The binder covers a helical stretch, a neighbouring strand and a short loop on the surface of a DUF5615 domain-containing protein from Bacteroidota. It is a 66-residue minibinder with two helices and three strands. Every structure and binding outcome described here comes from computation, with no laboratory measurement behind it.

Target sequence: MKFIADEGVDGTLVKLLRNAGHDVIYFAETDRSTDDAVILEIANSENRILITRDLDFGELVWRMKMVHTGIILVRAEELSSVTRSKLVAEFIAANQDLLANHFIVIQPGAARIRKMQA

Starting binder: MKELKLRIKDKSISEEELEKILNEVKNGDDEIVIIFKIGDTIYFLHVTLDPNGEIELKSVYSIKSQ

Predicted starting complex, target first:
């Protein structure tokens, strides 16, 4: 699957997803400004699911329908970077058919899934 | 719901966490996936509300955690 991760996403998660064969753009690796508009433009133009750890950004994008692809909001700040990354990678591996066109909030012990309106 | 709580009780999720998650399904989420691990296997329980407001188990997935 194709993803775009903002700079706040764990590098370990990006490695796990790439090792699983996913195409991931990780903004921490770019020369670009971390301008939210650039991230959203790439998500929509390249059909990439947005991954973020920023609650306010993720909810704003979902509420304002700023992407048509899908959103994964990672809310597991109490976990180590490695444990959090495994949680997200394992969720994606087991639930790939849920990702497109959904706003997914992943937390320890649960994921919340809301369908995005067209 | 009593049956779902019993099935999860033997897992790595507390009854308090389970009740919190289930209340969020009732309060507006379309679907919740409950995530827990037994041994080296991770389980994903997909739950929704039925028309009467009861929790309905939609499906179960699992993978090996390495």

Residues numbered 86 and above in what follows belong to the target, and lower numbers to the binder. At the start, the binder's first strand pairs with the target's backbone, E31 with I113, V33 with A111 and I35 with G109. Its other strands face the helical stretch, where F44 rests on F91 and A94. Each design is made from, and compared with, the template, meaning the best design up to that point.

Design 1 combines D10P, I42V and Y61R, and comes out ahead in the prediction. On the third strand, Y61 only grazes the target's A94 and N95, whereas R61 hydrogen bonds to N95 and the A94 backbone and forms a salt bridge with D97. A long, positive side chain suits this acidic spot and is the likeliest source of the gain, though it is not tested alone. V42 largely withdraws from E90, H46 loses its hydrogen bond to N95, and position 10 stays off the interface. All three substitutions enter the template.

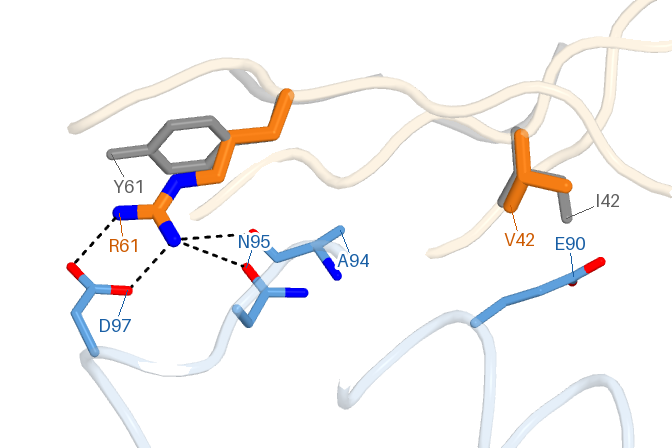
Y61R and I42V near the target's E90, A94, N95 and D97, with old side chains in gray, new ones in orange and target residues in blue. The close-ups each come from a single predicted structure, whose polar contacts are dashed; the description keeps to bonds found in a majority of the models.

With I35T, R61N and I63V, design 2 is a much poorer predicted binder. T35 keeps the backbone bond to G109 but lacks isoleucine's nonpolar contact with L87 and A110. N61 still hydrogen bonds to A94 and N95, yet being short and neutral it gives up the D97 salt bridge. V63 remains against the target helix. Either loss could contribute, and the template stays as it is.

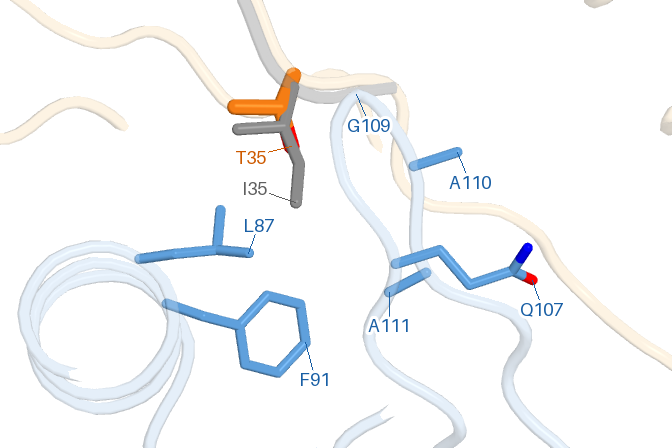
I35T beside the target's L87, G109 and A110.

Design 3 carries I21K, E31S and F44V, and the modelled interaction gets far weaker. No reliable placement of the binder emerges, so only the old contacts offer clues. F44, on the second strand, lies across E90, F91 and A94, a surface that valine is probably too small to cover. E31 bonds through its backbone, which serine could also do in principle, and I21 hardly reaches the target. None of the three is kept.

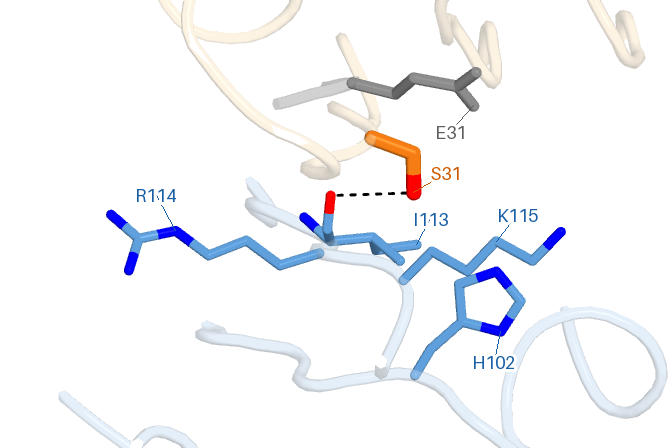
E31S near the target's I113, R114 and K115.

V25S and V33L, in design 4, leave predicted binding about level. Serine on the second helix drops valine's contact with R112, while the binder's I32 shifts onto that residue. L33 does the same work as V33, touching F91 and I113 and bonding to the A111 backbone. The site appears to accept a slightly larger hydrophobic side chain, but the template is not replaced.

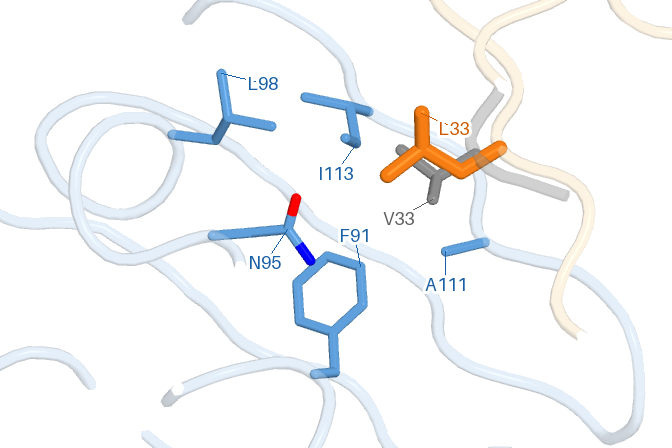
V33L among the target's F91, A111 and I113.

Design 5 introduces I21N, H46W and R61K, and falls behind in the prediction. K61 preserves the D97 salt bridge but not the hydrogen bonds to A94 and N95, perhaps because lysine's single amine cannot span as many partners as arginine's broad tip. W46 sits on L98 as histidine does, finding no new partner, and position 21 remains marginal. The substitutions are set aside.

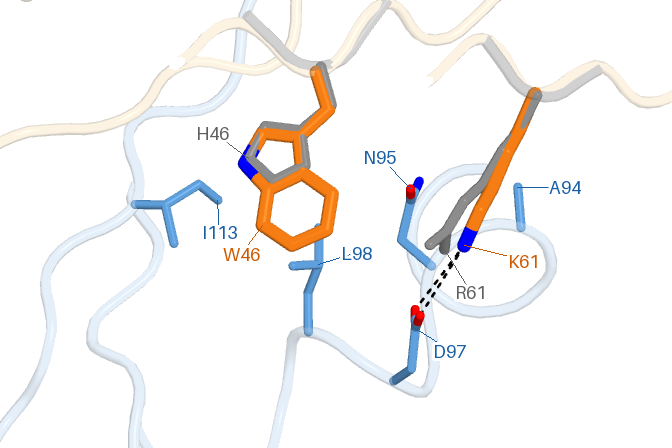
R61K and H46W alongside the target's A94, N95, D97 and L98.

The modelled interaction gets weaker in design 6, which pairs D30Q with V33Q. In the loop before the first strand, Q30 replaces a salt bridge to R114 with a hydrogen bond. Q33 retains its backbone pairing and finds a hydrogen bond to N95, but loses contact with F91. A polar amide may be a poor substitute for valine next to that aromatic ring, although the two effects cannot be separated. Neither substitution goes forward.

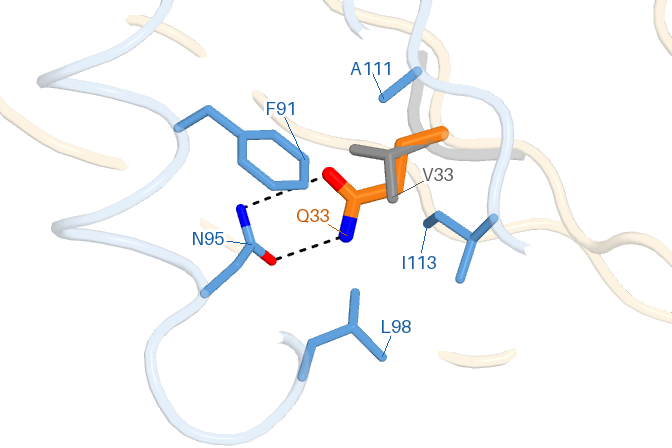
V33Q near the target's F91, N95, A111 and I113.

Design 7, with E17Y and D30I, is a better predicted binder. E17 on the second helix has no lasting target contact, while tyrosine reaches the backbone of G109 and hydrogen bonds to it. I30 sacrifices the R114 salt bridge but still lies against that arginine, and I32 moves from A110 to R112. Arginine's long carbon stem can support such nonpolar packing. Evidently the salt bridge is dispensable in this combination, and both substitutions join the template.

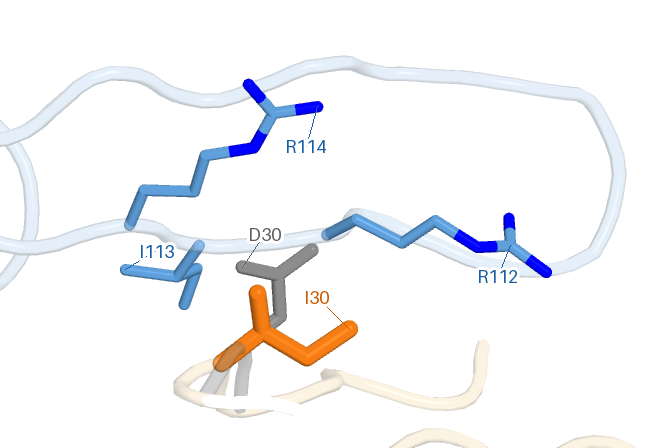
D30I next to the target's R112, I113 and R114.

I63V alone makes design 8, which comes out behind in the prediction. The smaller third-strand residue actually touches more of the helix, adding A93 and A94 to E90, and E24 gains a salt bridge with R114. Meanwhile H46 leaves L98. These mixed changes give no clear reason for the decline, and the template retains isoleucine.

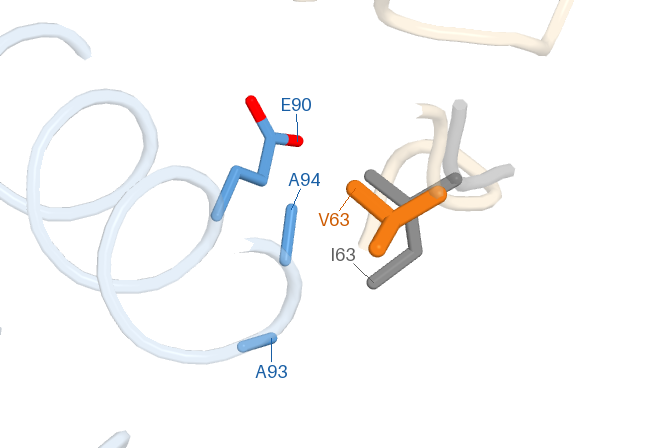
I63V facing the target's E90, A93 and A94.

Design 9 has the single substitution L22A and is a poorer predicted binder. Neither residue at this second-helix position holds a contact with the target. Elsewhere H46 trades L98 for a hydrogen bond to N95, and I30 and V33 add contacts with R112 and I113. The effect is presumably indirect, possibly because leucine helps support the binder's own fold. L22 stays.

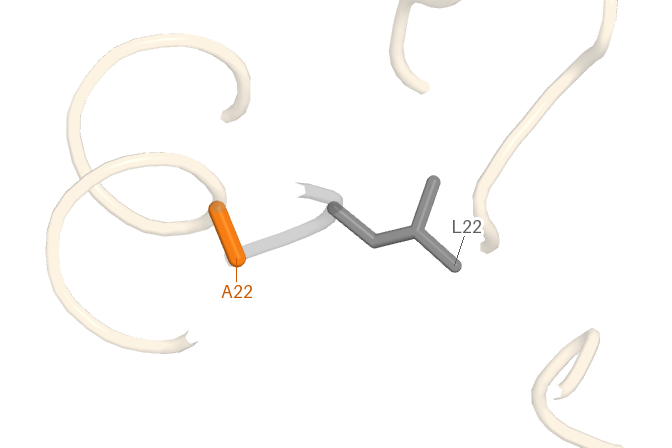
L22A, with no target residue close enough to be drawn.

With D29G as the only substitution in design 10, the modelled interaction gets stronger. Aspartate just brushes the target's Q117, and glycine makes no steady contact, but the adjacent I30 now also rests on R112. Glycine permits backbone angles that other residues resist, so it may let the loop settle against the target strand. The template takes up G29.

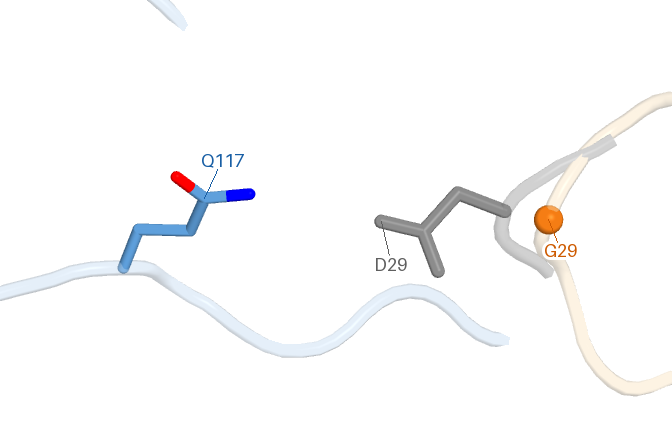
D29G near the target's Q117.

Design 11 brings together K5Y, L22A and N27R, and lands far behind in the prediction. All three are in the binder's helices and lack steady target contacts before and after, yet the binder shifts on the target. L22A is already unfavourable alone, and disturbed packing within the binder is one possible cause, but the contacts do not account for the size of the drop. The template is unchanged.

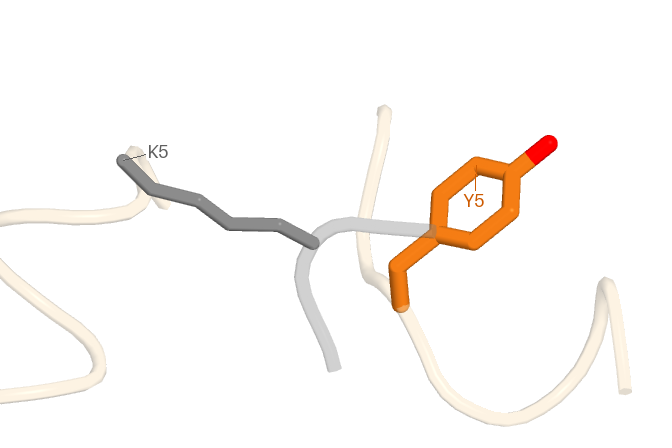
K5Y, with the old binder laid onto the new pose and no target residue near enough to draw.

E31P, I35V and R61E make design 12 a far poorer predicted binder. Its position on the target is uncertain, but each substitution threatens an existing interaction. Proline has no backbone NH and tends to disrupt strand pairing, here with I113. Valine has less reach toward L87 and A110, and glutamate puts a negative charge beside D97. All three are dropped.

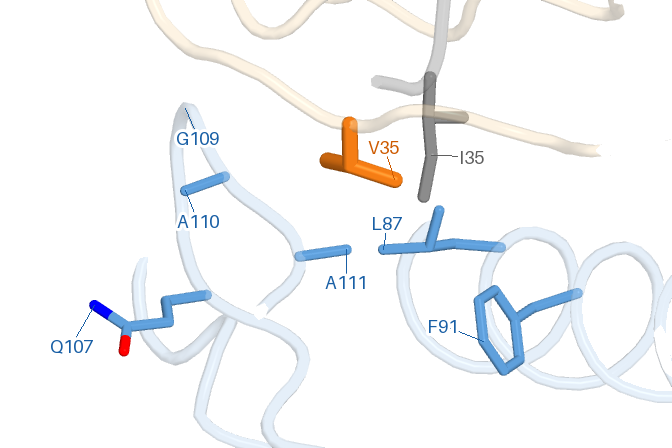
I35V by the target's L87, G109 and A110.

In design 13, Y17L, E24H and R61Y leave the modelled interaction much weaker. No dependable binding arrangement is found. Leucine cannot supply tyrosine's hydrogen bond to G109, mostly neutral histidine is a poor replacement in the salt bridge with R112, and tyrosine has no charge to offer D97. Their combined loss plausibly explains the result, and the template stands.

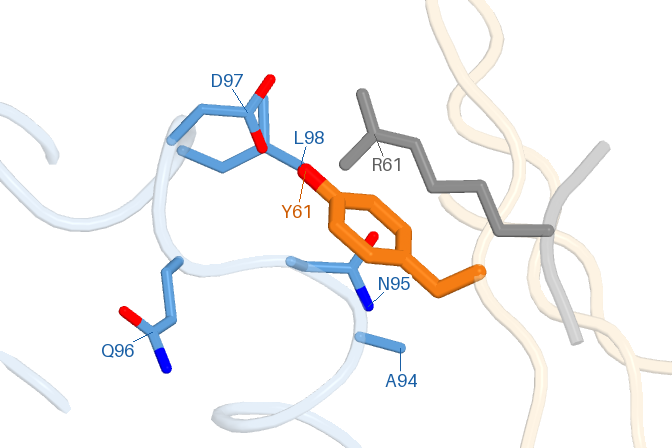
R61Y near the target's A94, N95 and D97, with the variant laid onto the earlier design's pose.

Design 14 contains K11Y, F36K and I63V, and moves ahead in the prediction. Positions 11 and 36, in the first helix and first strand, have no steady target contact either way, and V63 touches E90 and A94 just as isoleucine does. The gains lie elsewhere, as R61 settles against A94 and the backbone of the terminal Q66 hydrogen bonds to K86. Since I63V alone is unfavourable on an earlier template, its effect may depend on context, or the other substitutions may outweigh it. All three pass into the template.

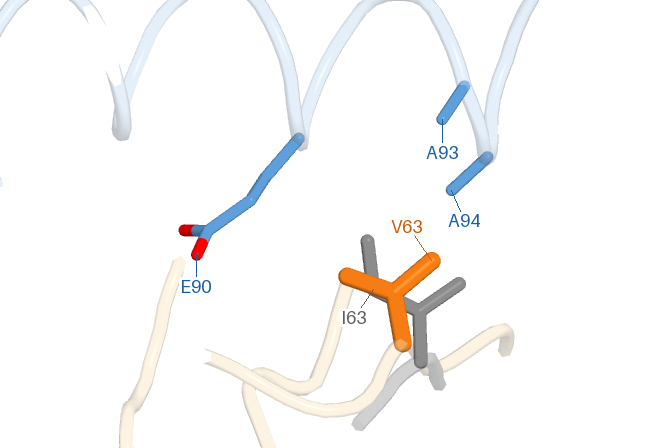
I63V opposite the target's E90, A93 and A94.

Predicted binding is far weaker for design 15, which combines F44R and R61N. The binder has no well-defined placement. Arginine at 44 replaces a nonpolar ring with a charge over F91 and A94, while asparagine at 61 cannot form the D97 salt bridge. Both changes probably undermine the hold on the helical stretch, and neither is adopted.

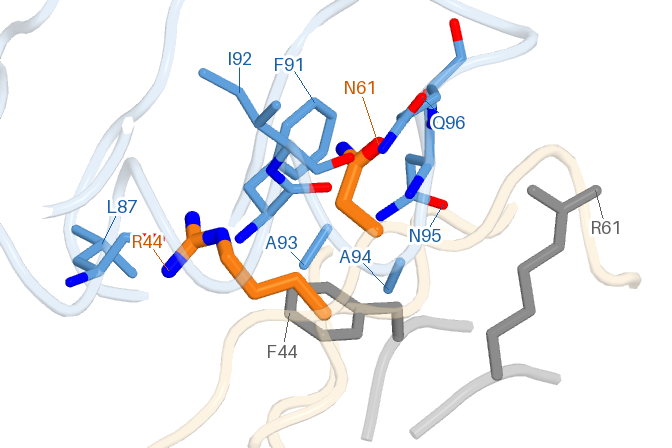
F44R and R61N near the target's F91, A94 and N95, with the variant laid onto the earlier design's pose.

Design 16, carrying I35E, D40N and K64I, comes out well behind in the prediction. It too yields no trustworthy complex. D40 is a loop residue without steady target contact and K64 only skims E90, so suspicion falls mainly on I35E, which would push a carboxylate against nonpolar L87 and A110. The template keeps its residues.

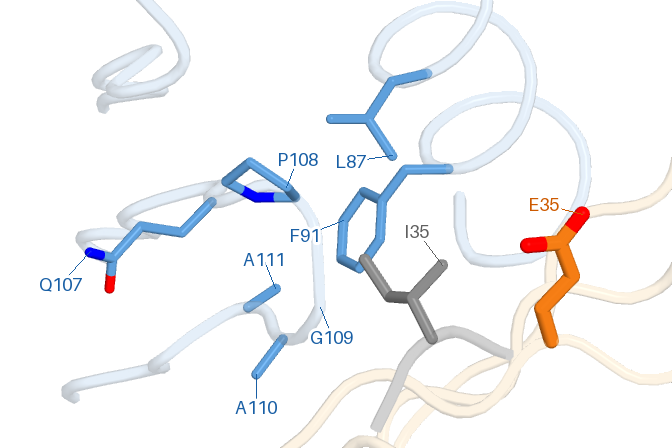
I35E near the target's L87, G109 and A110, with the variant laid onto the earlier design's pose.

The best overall is design 14, a far better predicted binder than the start, with a confidently modelled interface. It carries D10P, K11Y, E17Y, D29G, D30I, F36K, I42V, Y61R and I63V.

Final binder: MKELKLRIKPYSISEEYLEKILNEVKNGGIEIVIIKKIGDTVYFLHVTLDPNGEIELKSVRSVKSQ

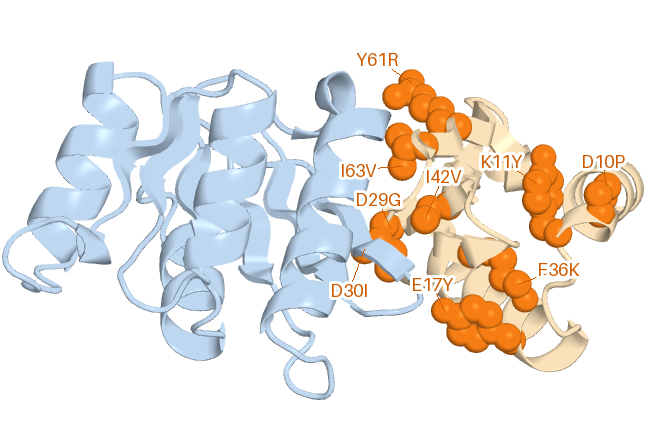
The whole final complex, with the target in pale blue, the binder in pale orange and side chains that differ from the start as orange spheres.

For this target, the predictions favor a binder strand whose positions 31, 33 and 35 pair with the backbone of I113, A111 and G109, supported by hydrophobic side chains. These are valine or leucine at 33 against F91, isoleucine at 35 against L87 and A110, and phenylalanine at 44 over F91 and A94. Arginine is the preferred residue at 61, where it reaches both D97 and the A94 backbone. Around this core, the favored design has tyrosine at 17 bonding to G109, glutamate at 24 pairing with R112, and a glycine at 29 followed by an isoleucine lying on R112 and R114.

The predictions disfavor polar or charged side chains at 33, 35 and 44, proline in the pairing strand, and replacing R61, although that evidence comes from combined substitutions. They also argue against shrinking L22 to alanine, even though it makes no steady contact with the target.